Side-chain changes in a minibinder against an MBL fold hydrolase

The starting design was a 63-residue minibinder that laid its second helix, and the loop leading into it, across a loop-rich surface of an MBL fold hydrolase from Alphaproteobacteria. Every structure and every effect on binding described here came from computation, and none from experiment.

Target sequence: MLREVSNKDISLPGLFVTEPADLPFMQGVEVRSYLIKTDNGSIVIYNSPGLSQDKNAIVELGAPSALLMSHWHEAMYKAPELDVTAYVATSDLSQTRASMSGVVDLATYSGSNNAIEIISTPGHTAGFSMFLWTCGAHRVLFSGDMIWSHHNRWEAVVLDESNRQHYISSLETIAELDFDVLVPWVSMRGEQHTILSDKLSARHKILKIIERLKGDEVA

Starting binder sequence: MLKKLVFDAKASEAVKKRIRAFGAELGVEVEFDESAVPLTGDISEKLLESAIKYAVRRYAADN

Binder Leu39, Ile43, Leu48 and Ala51 gathered around target Phe25, while binder Leu47 rested against target Trp72 and His73. Further along the helix, Tyr54 lay among target Met26, Val157 and Leu159. Polar contacts ran alongside: binder Ser50 reached target Glu161, Lys53 and Arg57 paired with target Asp160, Arg58 paired with target Glu155, and both Arg58 and Asp62 hydrogen-bonded to target His150. Each mutant was made from, and compared with, the current lead, meaning the best binder up to that point.

The first mutant combined D42W, K46Y and Y54V. Asp42, in the binder's loop, had formed a salt bridge with target Lys78. On the helix, Lys46 had grazed target Glu161, and Tyr54 had made its three nonpolar contacts. The result was a large predicted loss, and the starting design stayed. The mutant could not be placed reliably on the target, so its contacts could not be read, and no single change could be blamed.

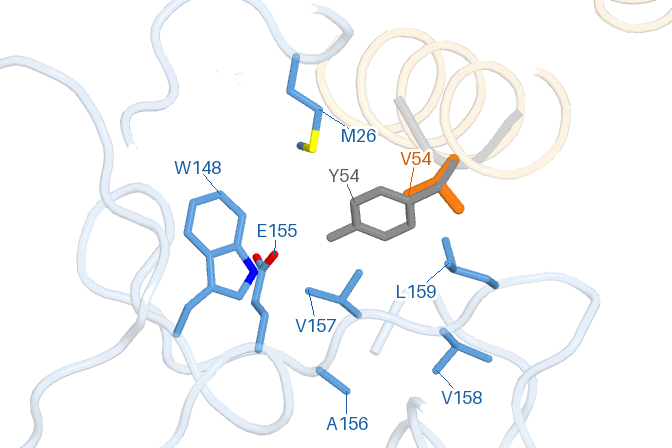
Y54V among target Met26, Trp148, Val157 and Leu159, with the old side chain in gray, the new one in orange and target residues in blue. Only one of the repeated predictions is pictured each time, with dashes for its possible hydrogen bonds; the text counts only contacts that most of the models share.

A51L enlarged a helix residue that sat against target Phe25. Predicted affinity was essentially unchanged, and alanine was retained. The leucine reached target Leu159 as well as Phe25, and binder Phe7 gained a contact with Phe25 while Ile43 lost one. The extra bulk seemed to redistribute the packing without improving it.

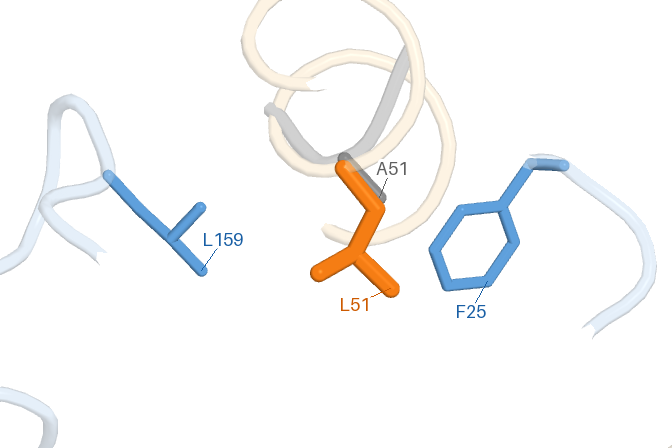
A51L beside target Phe25 and Leu159.

L48S put a small polar side chain in place of a helix leucine that also leaned on target Phe25. This mutant was predicted to bind more tightly and became the current lead. Ser48 only brushed the ring. Elsewhere, binder Phe7 met target Phe25 and Arg57 met target Val218, while Val37 let go of target Asp22 and Pro24. The local contacts did not explain the gain, which may have reflected a small shift in how the whole binder sat.

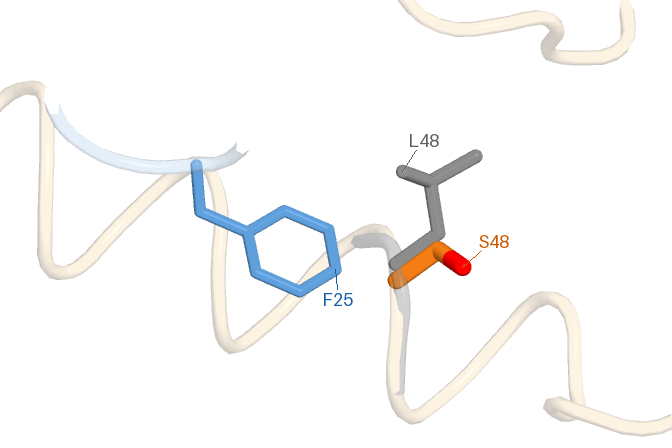
L48S next to target Phe25.

Y54S removed the ring that lay against target Met26, Val157 and Leu159, along with the hydrogen bond that Tyr54 made to target Trp148 in the current lead. Predicted affinity decreased sharply, and the change was dropped. Serine made only glancing contact with target Val158 and Leu159, and binder Arg57, Arg58 and Asp62 each lost a contact. The tyrosine probably both filled this site and helped seat the end of the helix.

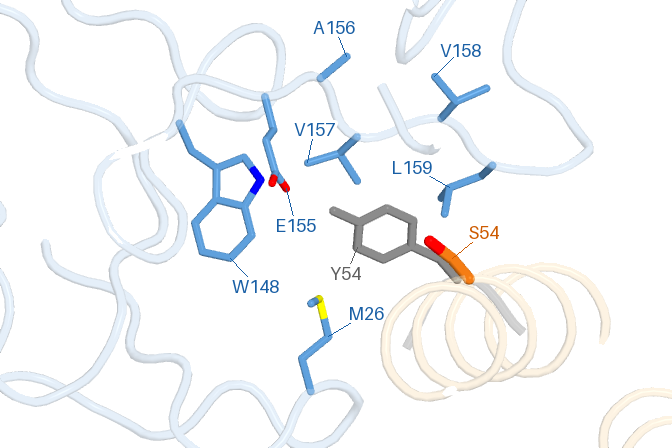
Y54S with target Met26, Trp148 and the stretch from Glu155 to Leu159.

Near the binder's C terminus, D62E lengthened the acidic side chain that hydrogen-bonded to target His150. The change was predicted to be neutral and was not kept. Glutamate preserved the hydrogen bond and added packing against the histidine, while binder Ser48 settled against target Phe25 and Arg58 left target Met26. Either length of acid apparently served here.

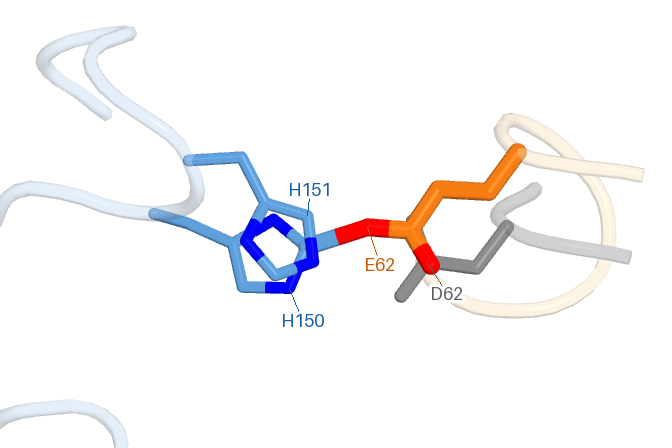
D62E near target His150 and His151.

Y54K exchanged the tyrosine, with its nonpolar packing and its bond to target Trp148, for a flexible, positively charged side chain. It was predicted to impair binding severely, and the current lead stood. No dependable bound arrangement emerged. Lysine has length but no flat ring, and its charge would probably be costly to bury among methionine, valine and leucine.

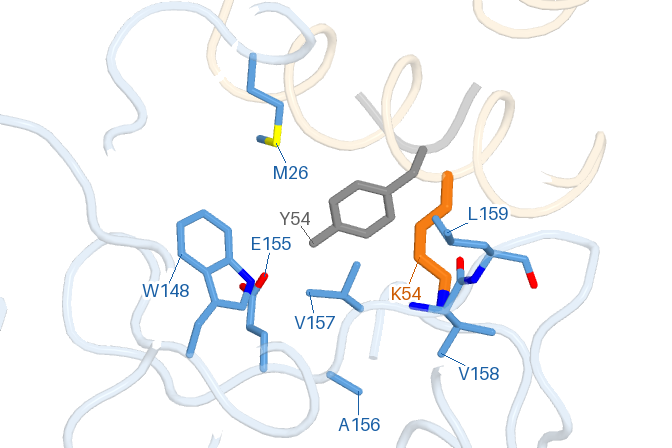
Y54K superimposed on the earlier design's pose, with target Met26, Trp148, Val157 and Leu159.

Y54R put arginine into the same site between target Met26, Trp148, Val157 and Leu159. This too brought a large predicted loss and was set aside, with the binder's position left uncertain. Arginine offers a planar group and hydrogen-bond donors, but that group is charged and sits on a flexible chain, which likely made it a poor substitute for an aromatic ring.

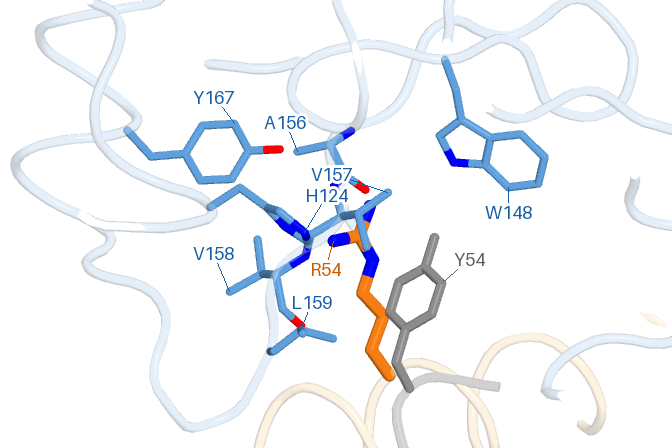
Y54R overlaid on the earlier design's pose, near target His124, Trp148, Val157, Leu159 and Tyr167.

The next mutant carried F7I, D42G and S44P. Phe7, on the binder's first strand, had rested on target Phe25. In the loop, Asp42 by now only skimmed target Lys78, Ala98 and Ser99, and Ser44 had no consistent partner. Predicted affinity increased, and all three changes passed into the current lead. Pro44 lay against target Trp72, whereas Ile7 and Gly42 only grazed target Phe25 and Ser99, respectively. Proline packs well on aromatic rings and can steady the approach to a helix, and glycine may have eased the loop's turn, but the three contributions were not separated.

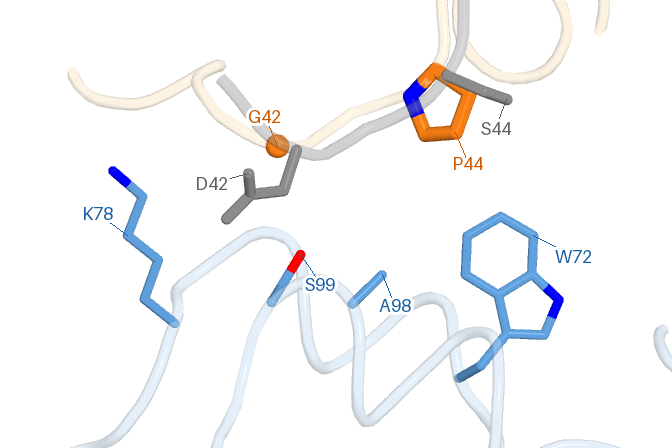
D42G and S44P with target Trp72, Lys78, Ala98 and Ser99.

I7S, S48N and R57M were then made together. Binder Ile7 and Ser48 had both been at the fringe of target Phe25, and Arg57 had lain against target Val218. The mutant was predicted to bind far more weakly and was discarded. Its placement was too uncertain to interpret. Removing a positive charge near target Asp160 could have mattered, as could putting serine in place of a nonpolar strand residue.

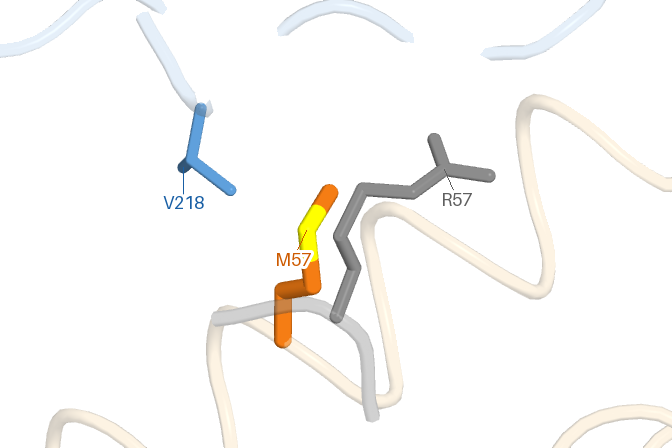
R57M beside target Val218, with the mutant laid onto the earlier design's pose.

S50N replaced the helix serine that hydrogen-bonded to target Glu161. Modest as the change looked, the predicted loss was large, and serine stayed. There was no trustworthy model of the complex to inspect. Asparagine can also donate a hydrogen bond, so the likelier trouble was size or geometry where the helix passed close to the target loop.

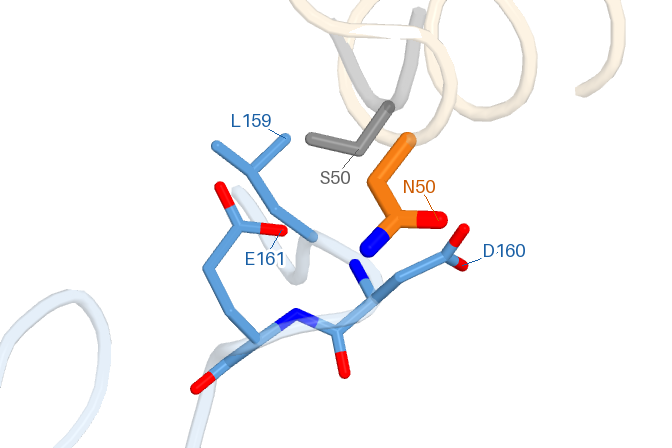
S50N superimposed on the earlier design's pose, alongside target Leu159, Asp160 and Glu161.

Y54Q placed a neutral amide at position 54, where the tyrosine now hydrogen-bonded to the backbone of target Ala156 in addition to its earlier contacts. Predicted affinity decreased steeply, leaving the current lead in place. Glutamine made neither hydrogen bond and only light contact with target Val158, Leu159 and Val218. Since serine and glutamine fared badly as well as lysine and arginine, charge could not be the whole explanation. The site appeared to need the ring, with its hydroxyl held at a fixed reach.

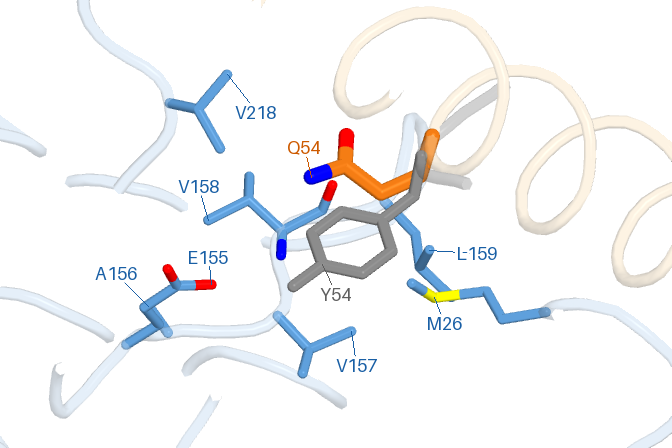
Y54Q amid target Met26, Ala156, Val157, Val158, Leu159 and Val218.

S48L restored the original leucine where serine had been just within reach of target Phe25. It was predicted to improve binding, and this mutant became the current lead. Leu48 again packed against the phenylalanine, a natural nonpolar pairing. Yet the opposite change had been favored before F7I, D42G and S44P came in. The preference at position 48 therefore seemed to depend on its surroundings, perhaps on whether binder Phe7 was there to cover the same ring.

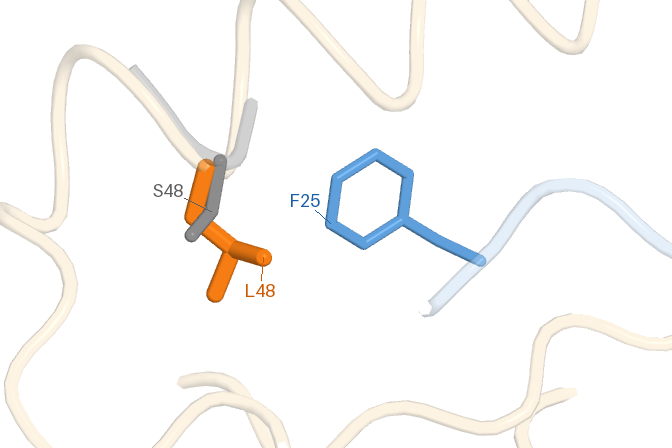
S48L next to target Phe25.

T40V swapped a hydroxyl for a methyl group on a loop residue that touched target Phe25. Predicted binding hardly moved, so threonine was kept. The valine lay against target Pro24 instead, apparently trading one small contact for another of similar worth.

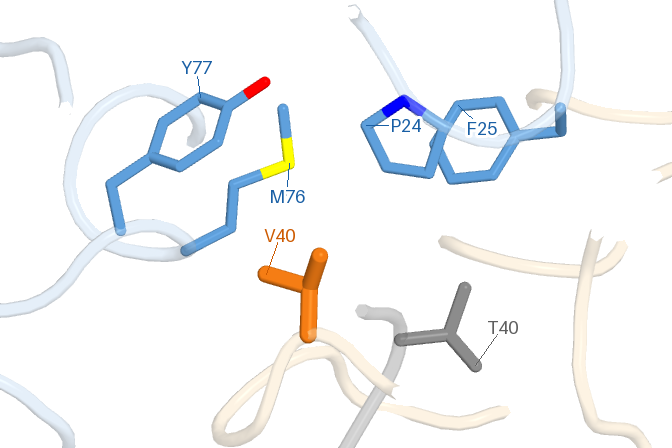
T40V with target Pro24, Phe25, Met76 and Tyr77.

K53N shortened and neutralized the helix residue that formed a salt bridge with target Asp160. A large predicted loss followed, and the change was not carried forward. Asparagine still hydrogen-bonded to Asp160, and binder Val37 and Tyr54 picked up contacts with target Asp22 and Val218. However, Tyr54 lost its bond to target Trp148, Arg58 left target Met26, and Asp62 lost its bond to target His150. The lysine's charge and reach probably helped hold the helix in register.

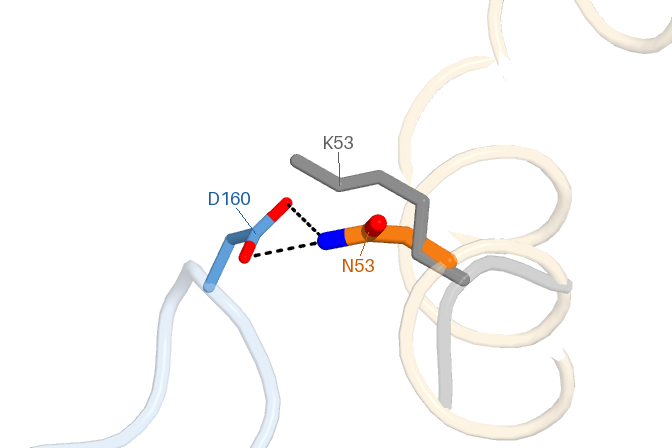
K53N opposite target Asp160.

S50Y, Y54R and A61F altered three positions along the helix. Ser50 had bonded to target Glu161, Tyr54 had occupied its site by target Trp148, and Ala61 had touched target Val218. The combination was predicted to bind much more weakly and was dropped. It gave no reliable binding geometry. Y54R had been very damaging alone in an earlier lead and could have sufficed here, so little could be concluded about the two new aromatic residues.

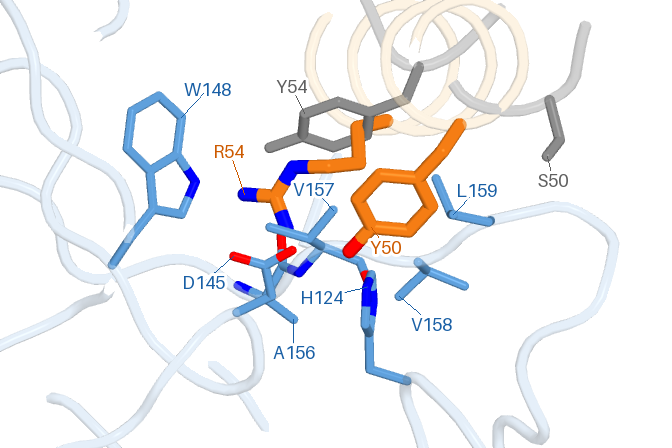
Y54R and S50Y overlaid on the earlier design's pose, near target His124, Asp145, Trp148, Val157 and Leu159.

Another helix mutant combined L47A, L48N and K53M. Leu47 had covered target Trp72 and His73, Leu48 had met target Phe25, and Lys53 had paired with target Asp160. Together the changes were predicted to impair binding greatly, and none was kept. Ala47 retained only Trp72, Asn48 still met Phe25, and Met53 found no steady partner. Binder Ala9 and Arg57 gained contacts with target Phe25 and Val218, but Tyr54 lost its bond to target Trp148 and Arg58 its packing on target His150. The missing salt bridge echoed K53N, although thinner nonpolar packing may also have contributed.

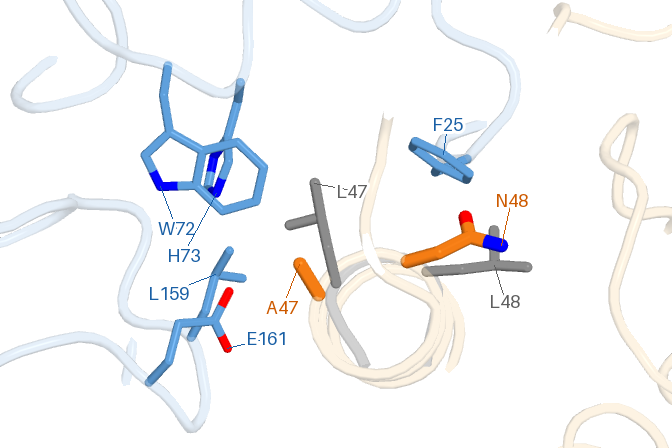
L47A and L48N with target Phe25, Trp72, His73, Leu159 and Glu161.

The best design overall was the lead produced by S48L. Because position 48 had returned to leucine, it differed from the start only by F7I, D42G and S44P. It was predicted to bind far more tightly than the starting design, with a confidently modelled interface.

Final binder sequence: MLKKLVIDAKASEAVKKRIRAFGAELGVEVEFDESAVPLTGGIPEKLLESAIKYAVRRYAADN

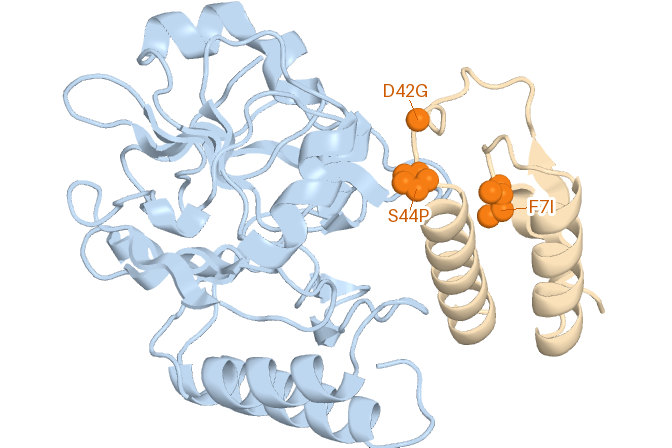
The whole final complex, with the target in pale blue, the binder in pale orange and the side chains that differ from the start as orange spheres.

Taken together, the predictions favored a helix anchored by Tyr54, its ring against target Met26, Val157 and Leu159 and its hydroxyl within reach of Trp148 and the Ala156 backbone. Beside it they favored a small hydrogen-bond donor at binder position 50 for target Glu161, and a long positive side chain at 53 for target Asp160. Binder Arg57 and Arg58 added salt bridges, though neither was changed alone. The target's aromatic patches were best matched by nonpolar residues, with Pro44 and Leu47 on Trp72 and, in the company of Ile7, Gly42 and Pro44, Leu48 on Phe25. Binder positions 40, 51 and 62 tolerated the substitutions tried without benefiting. The changes to avoid, by these predictions, were a small, amide or charged side chain in place of Tyr54, even a modest enlargement of Ser50 to asparagine, and loss of the charge on Lys53.